Q: What are the two sequences?

A: The target is an AbrB family transcriptional regulator from Paraburkholderia, possibly a single domain of it: MKRVYQYKGFQIDVELEPVFTPGTGVKLKAPKGFLVVVQVKTATTGVPLFAPLRLTGDRMNPFPTEAEALMAGFTAGQRMIDDTATV

The starting design is a 75-residue minibinder: SPFSLVRAFREAARAARRSGEPRVSLPIFRIGNTIVYFEMSRRDFRKLKRALRRAPPGERERALKAAVYALMREN

Computed backbone of the complex, before any changes:
Amino acid sequence: MKRVYQYKGFQIDVELEPVFTPGTGVKLKAPKGFLVVVQVKTATTGVPLFAPLRLTGDRMNPFPTEAEALMAGFTAGQRMIDDTATV
Amino acid sequence: SPFSLVRAFREAARAARRSGEPRVSLPIFRIGNTIVYFEMSRRDFRKLKRALRRAPPGERERALKAAVYALMREN
């Protein structure tokens, strides 16, 4: 799943990678959590500002829900943009 | 305790010596329970070590952060 956000003239792409318990060969399965990849681009040209960044929850654990993972990705993207403006 | 990029760097250096992995994942900041990582080559990780050694003791956190952001922009 991928969500696209706008912030201060930049585009924040948040992509979720579902994590599954090893050996789950059952057709109906729920992921145990989500990892996140964030990319920040200029809104007008689509030029990436940074290499893609990976996010985990505390202690390198996946995020337990899609909503939590998406919020973390958006918040991290905002922080990256704000840090660039002040560095 | 607050996030320290220098501490994160030293931890990553220790892990890299043990693992033999060709790439190094460096925590670059924390937002609540979220940890943000930048993955880099061992060659780029060595550039960070040099930046850290060149920095005055009181400037190491800032110098390392600047070096990390420079690498992120280059890639």
């Amino acid at each position: 799943m991928k969500r696209v956000y706008q912030y201060k003239g930049f585009q924040i792409d948040v992509e979720l990678e579902p994590v599954f318990t090893p050996g789950t060969g059952v057709k109906l399965k729920a992921p145990k959590g989500f990892l996140v990849v964030v990319q920040v681009k200029t809104a007008t040209t689509g030029v990436p500002l940074f290499a893609p960044l990976r996010l985990t929850g505390d202690r390198m654990n996946p995020f337990p829900t899609e909503a939590e993972a998406l919020m973390a990705g958006f918040t991290a993207g905002q922080r990256m943009i704000d840090d660039t403006a002040t560095v | 305790s607050p996030f320290s990029l220098v501490r994160a760097f030293r931890e990553a250096a220790r892990a890299a010596r043990r693992s033999g992995e060709p790439r190094v994942s460096l925590p670059i900041f924390r937002i609540g329970n979220t940890i943000v990582y930048f993955e880099m080559s061992r060659r780029d990780f060595r550039k960070l070590k040099r930046a850290l050694r060149r920095a005055p003791p009181g400037e190491r956190e800032r110098a390392l952060k600047a070096a990390v952001y420079a690498l992120m922009r280059e890639n």

Q: Where do they meet?

A: The binder's second strand pairs with the target's strand from Leu53 to Thr56. Its first strand rests against the target helix bearing Thr75, Ala76, Arg79 and Met80, and its third helix reaches the target's Phe50, Ala51 and Asp83. All structures and binding effects here are computed predictions, not experimental measurements.

Q: With that design as the reference, what does Y37K do? Binder Tyr37 makes a backbone hydrogen bond with target Arg54 and lies against Thr56 and Met60.

A: The change is predicted to be tolerated, with no gain, so the reference stays. Lysine keeps the backbone bond and the Met60 contact, suggesting that the ring is dispensable.

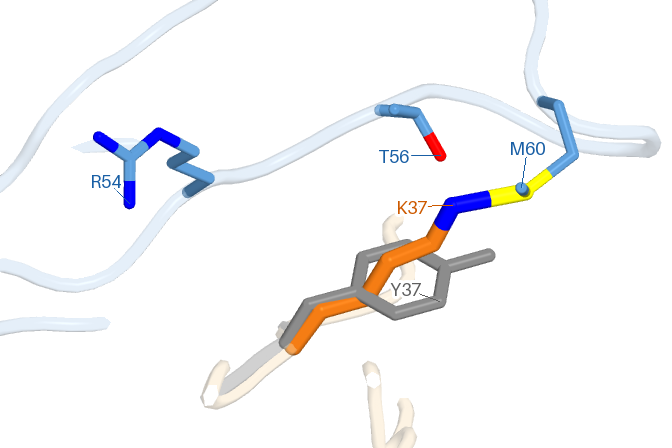
Y37K is shown with target Arg54, Thr56 and Met60, the old side chain in gray, the new one in orange and target residues in blue. Only one of the repeated predictions is pictured each time, with dashes for its possible hydrogen bonds; the discussion ignores those that don't recur across predictions.

Q: What about Y69K? Binder Tyr69, in the third helix, touches target Phe50 and Asp83 and hydrogen-bonds to the latter.

A: The modelled interaction gets much stronger, and this becomes the reference. Lys69 only grazes Asp83. Elsewhere, binder Tyr37 gains a hydrogen bond to target Thr56, and binder Arg73 leaves Phe50. A flexible positive side chain may suit the acidic Asp83 better than a bulky ring, but the contacts do not explain so large an effect.

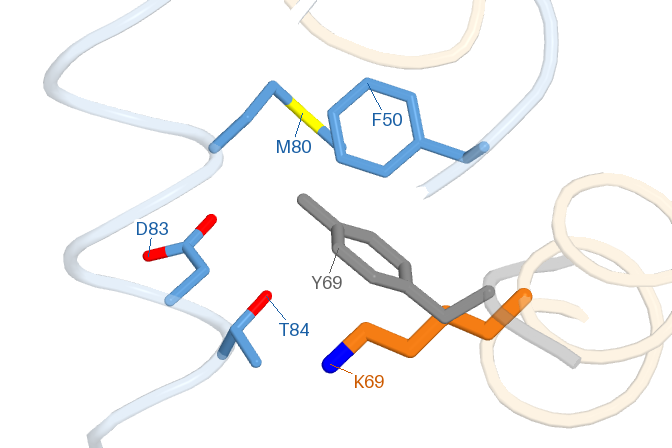
Y69K is shown with target Phe50, Met80, Asp83 and Thr84.

Q: And V36G? Binder Val36, in the second strand, sits against target Leu53 and Leu55.

A: Predicted binding is about the same, so valine stays. Glycine hardly reaches the target strand. Binder Ile28 and Phe29 pick up target Leu53, while Phe29 loses Arg79 and binder Ile31 loses Ala76, so gains and losses may cancel.

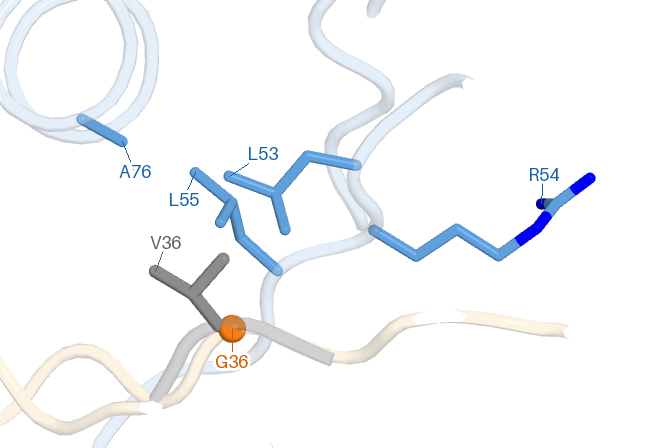
V36G is shown with target Leu53, Arg54, Leu55 and Ala76.

Q: How does T34Q/M72F fare? Binder Thr34 contacts target Leu55 and Phe63. Binder Met72 contacts target Phe50 and Leu53, with a backbone hydrogen bond to Ala51.

A: The pair is predicted to be severely damaging and is dropped. No reliable arrangement of the complex emerges. Either larger side chain could crowd the interface, but their effects cannot be separated.

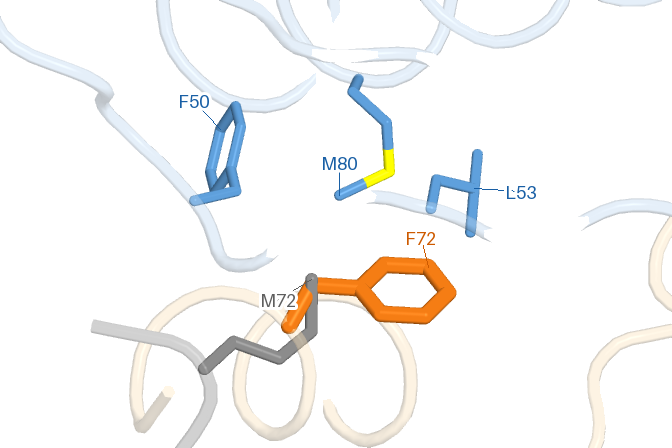
M72F is shown with target Phe50, Leu53 and Met80.

Q: What happens with V36H, replacing the valine against target Leu53 and Leu55?

A: The calculation strongly disfavors it, and the reference stands. The binder cannot be placed with confidence. A bulky, polar ring probably fits badly against these leucines.

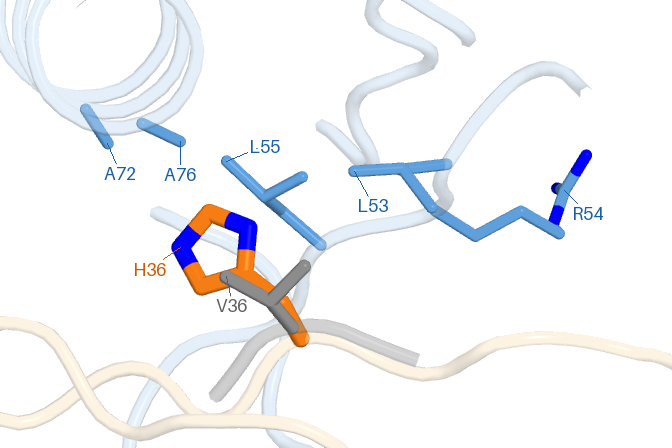
V36H, laid onto the earlier design's pose, is shown with target Leu53, Arg54, Leu55, Ala72 and Ala76.

Q: What about F29G/M72L? Binder Phe29, in the first strand, lies on target Arg79 and Met80, and Met72 lies on Phe50 and Leu53.

A: Together they are predicted to be tolerated, but are not adopted. Gly29 has no consistent target contact, Leu72 keeps just the backbone bond to Ala51, and binder Tyr37 loses its bond to Thr56. The lost contacts may matter little, or one change may offset the other.

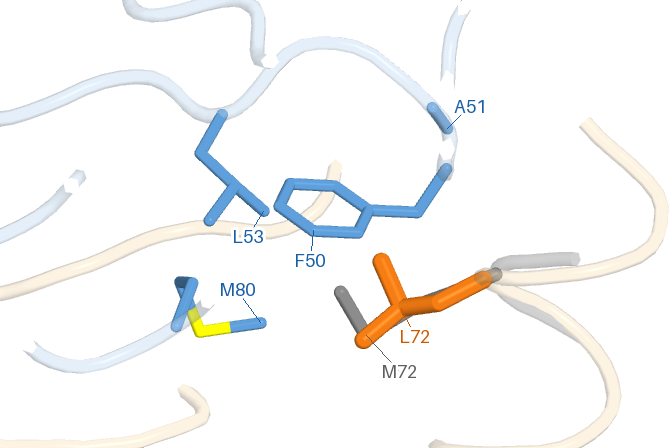
M72L is shown with target Phe50, Ala51, Leu53 and Met80.

Q: And M72W, at that methionine beside target Phe50, Ala51 and Leu53?

A: This is a far poorer predicted binder and is set aside. Tryptophan touches target Phe50 and Met80, but the backbone bond to Ala51 disappears, as does binder Tyr37's bond to Thr56. The large ring probably pushes the helix away from the target's loop.

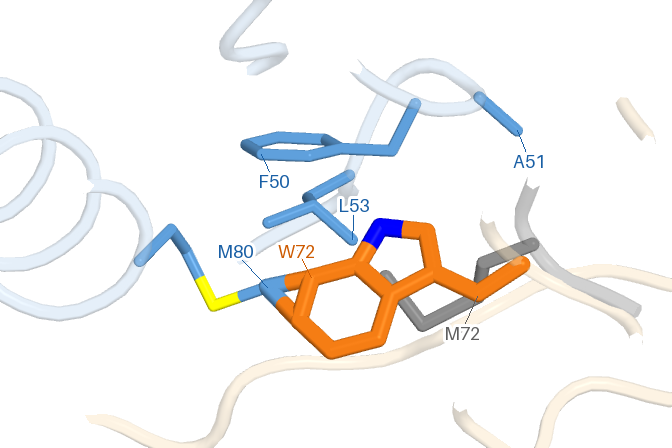
M72W is shown with target Phe50, Ala51, Leu53 and Met80.

Q: What does I31T/M72L do? Binder Ile31, in the first strand, touches target Thr75, Ala76 and Arg79, and Met72 again starts against Phe50 and Leu53.

A: The modelled interaction is essentially unchanged, as is the reference. Thr31 merely brushes Arg79, while Leu72 holds the backbone bond to Ala51. At position 72, that bond may matter more than side-chain packing.

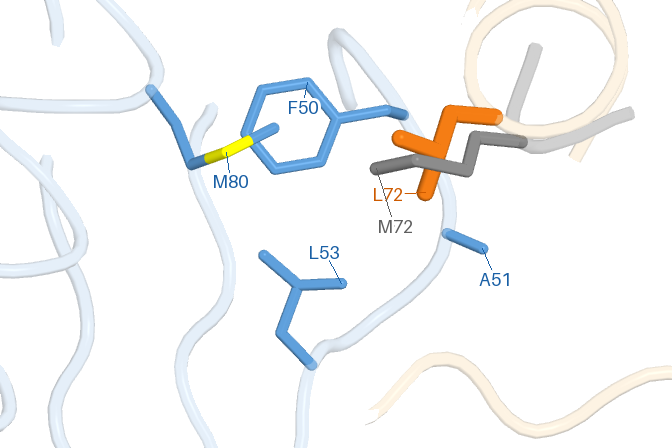
M72L is shown with target Phe50, Ala51, Leu53 and Met80.

Q: How about Y37Q? Binder Tyr37 now touches and hydrogen-bonds to both target Arg54, through the backbone, and Thr56.

A: It is predicted to be neutral and is not kept. Glutamine retains the backbone bond and lies against target Arg54 and Met60, and binder Ile35 also reaches Met60. These contacts may make up for losing Thr56.

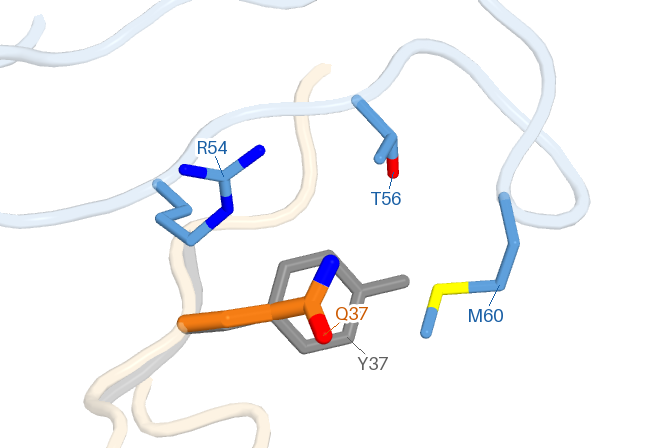
Y37Q is shown with target Arg54, Thr56 and Met60.

Q: And N33R? Binder Asn33, in the loop between the strands, touches target Asp58 and shares a backbone hydrogen bond with it.

A: The calculation favors neither residue, so asparagine stays. Arginine makes the same contacts and adds no salt bridge, which suggests that the backbone does the work here.

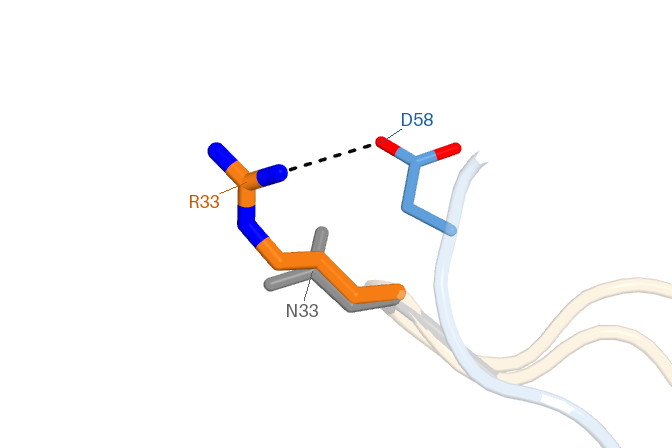
N33R is shown with target Asp58.

Q: What follows from Y37T/M72I? Binder Tyr37 lies on target Arg54 and Thr56, and Met72 on Phe50 and Leu53.

A: The pair is predicted to impair binding and is discarded. Thr37 keeps Arg54 but loses Thr56, while binder Ile35 gains Met60. Ile72 touches Phe50 without the backbone bond to Ala51. That loss echoes M72W, and isoleucine's branching near the backbone may suit the helix poorly, but either change could be responsible.

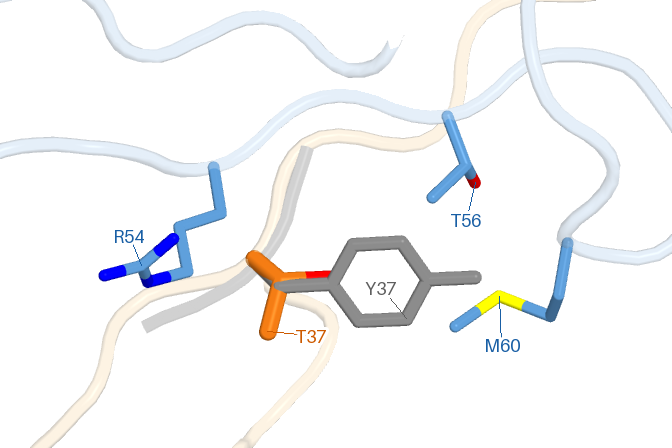
Y37T is shown with target Arg54, Thr56 and Met60.

Q: What about I35M? Binder Ile35, in the second strand, makes a backbone hydrogen bond with target Thr56 and touches Asp58.

A: Predicted binding holds level, and isoleucine remains. Methionine keeps the backbone bond but loses Asp58. Binder Arg30's salt bridge to Asp58 and Tyr37's bond to Thr56 also go, so neither seems essential.

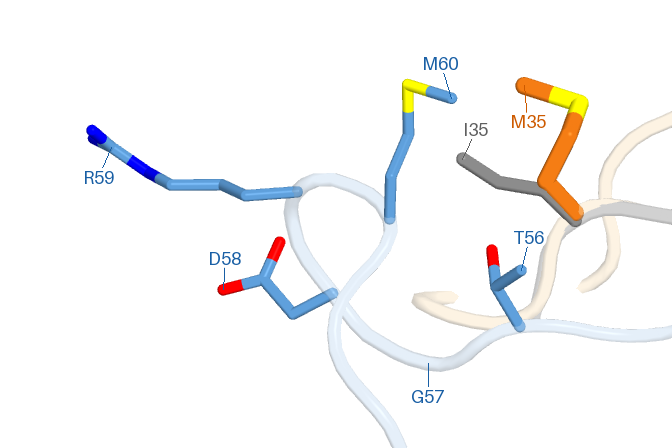
I35M is shown with target Thr56, Gly57, Asp58, Arg59 and Met60.

Q: How does Y37W/M72L fare, again replacing the tyrosine on target Arg54 and Thr56 and the methionine on Phe50 and Leu53?

A: It is a better predicted binder and becomes the reference. Trp37 keeps both hydrogen bonds and spans target Arg54 and Met60. Leu72 retains the backbone bond to Ala51, which binder Asn75 now touches too. The broader ring plausibly covers the arginine and methionine side chains better, but neither change appears alone, so the credit belongs to the pair.

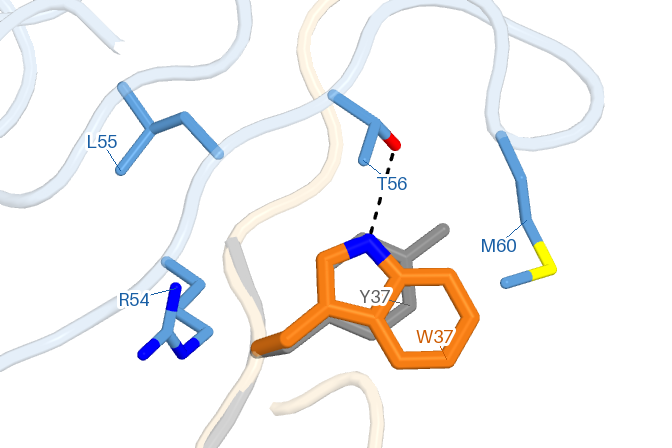
Y37W is shown with target Arg54, Leu55, Thr56 and Met60.

Q: And I35V? Binder Ile35 now contributes just its backbone bond to target Thr56.

A: The change is predicted to be tolerated, without benefit, and is not carried forward. Valine makes the same bond and, like isoleucine, generally suits a strand.

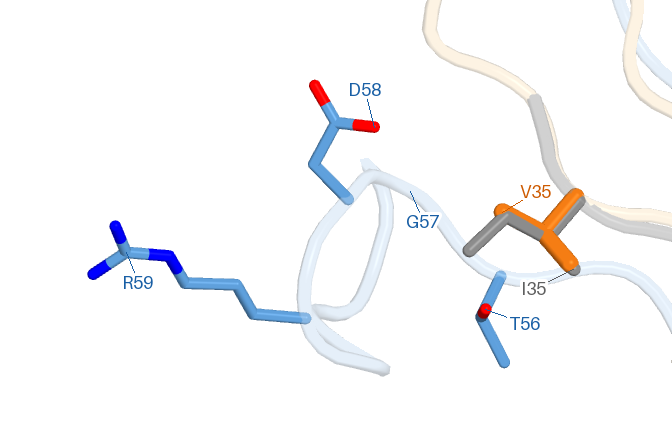
I35V is shown with target Thr56, Gly57, Asp58 and Arg59.

Q: What does V36A do to the position against target Leu53 and Leu55?

A: It is predicted to improve binding, giving a new reference. Alanine only skims the target strand, but binder Phe29 gains target Leu53 and Ala76, and binder Arg73 regains Phe50, though Ile31 loses Ala76. A smaller side chain may let its neighbors settle closer. Glycine also makes room, but its flexibility may cancel the benefit.

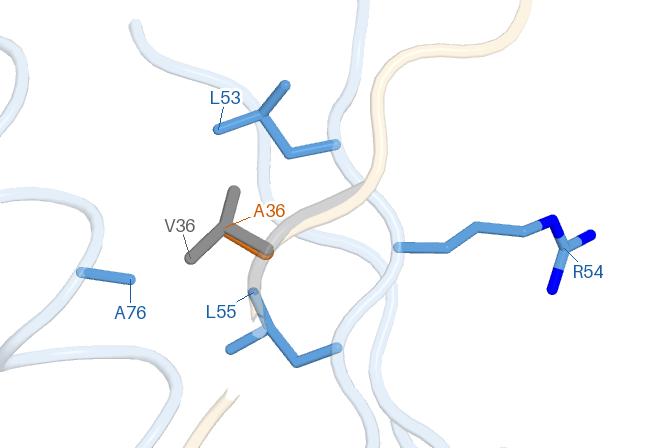
V36A is shown with target Leu53, Arg54, Leu55 and Ala76.

Q: And A36P, where binder Ala36 lightly touches target Leu53, Arg54 and Leu55?

A: The modelled interaction gets much weaker, so alanine stays. Proline contacts both leucines, but binder Phe29 loses Leu53 and Ala76. With a constrained backbone and no amide hydrogen, proline probably distorts the binder's sheet.

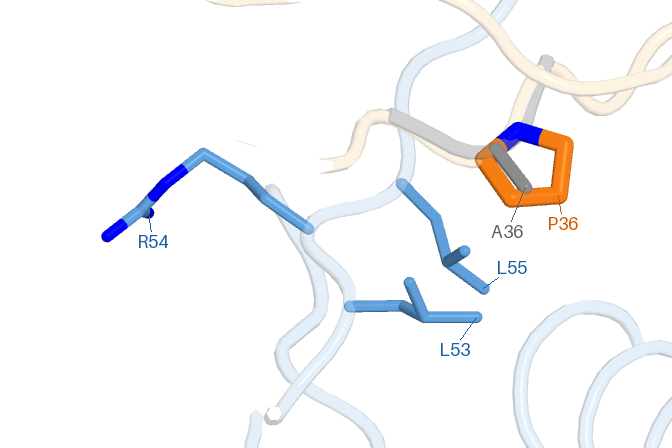
A36P is shown with target Leu53, Arg54 and Leu55.

Q: What does I35V do in this reference, where binder Ile35 still bonds to target Thr56 through the backbone?

A: Predicted binding again changes little, and the reference is retained. The backbone bond persists, so the choice of side chain seems secondary.

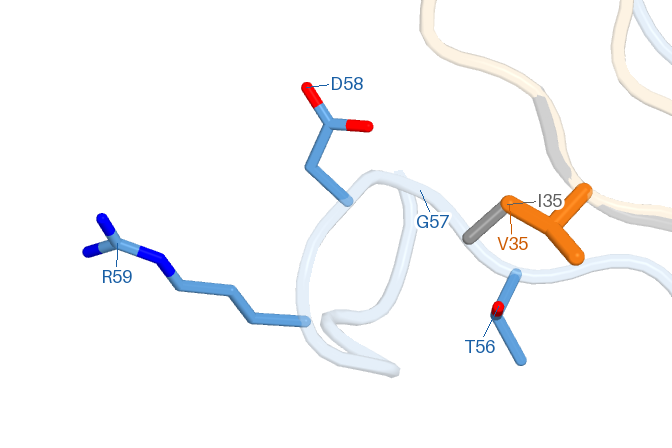
I35V is shown with target Thr56, Gly57, Asp58 and Arg59.

Q: What about N75H? Asn75, at the binder's C-terminus, rests on target Ala51.

A: This step is predicted to be neutral and is not adopted. Histidine makes only glancing contact with target Pro48, Phe50 and Ala51, probably because the chain end is loosely held.

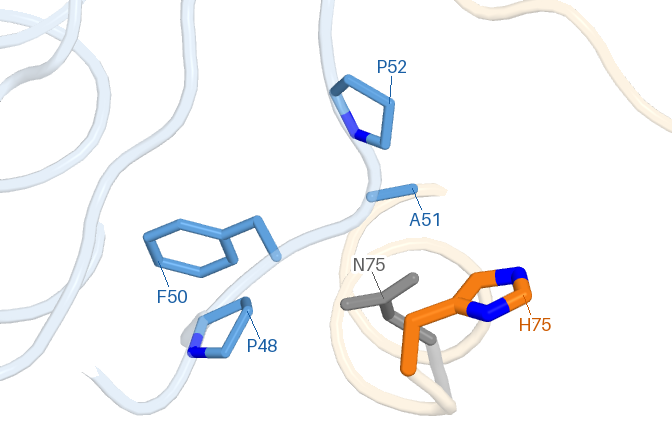
N75H is shown with target Pro48, Phe50, Ala51 and Pro52.

Q: Which design is best overall?

A: The one carrying V36A/Y37W/Y69K/M72L is a far better predicted binder than the start, with a confidently modelled interface: SPFSLVRAFREAARAARRSGEPRVSLPIFRIGNTIAWFEMSRRDFRKLKRALRRAPPGERERALKAAVKALLREN

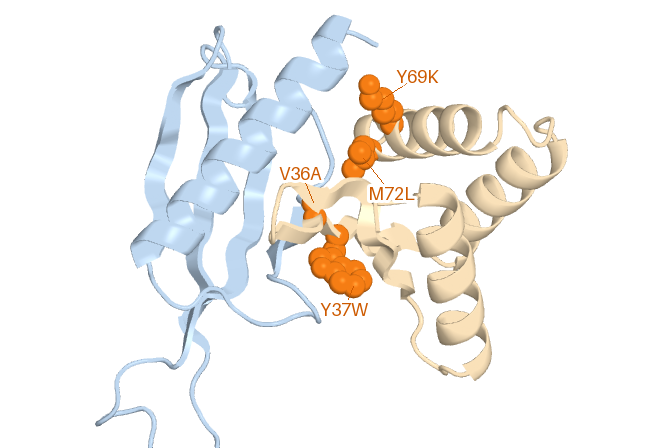
The final complex is shown with the target in pale blue, the binder in pale orange and side chains that differ from the start as orange spheres.

Q: What does this target want from a binder?

A: The predictions favor a frame of backbone hydrogen bonds, from binder positions 33, 35, 37 and 72 to target Asp58, Thr56, Arg54 and Ala51, respectively. Side chains at 33, 35 and 75 seem to allow some latitude. Binder Phe29 and Ile31 cover the target helix, though either can be trimmed alongside M72L at little predicted cost. Binder Thr34 sits on target Leu55 and Phe63, but is never varied alone.

The calculation prefers lysine to tyrosine at 69, near target Asp83, and a small alanine at 36, facing the target's leucines. It also favors tryptophan at 37, over target Arg54 and Met60, paired with leucine at 72, beside Phe50. It argues against histidine or proline at 36, tryptophan at 72, and the pairs T34Q/M72F and Y37T/M72I.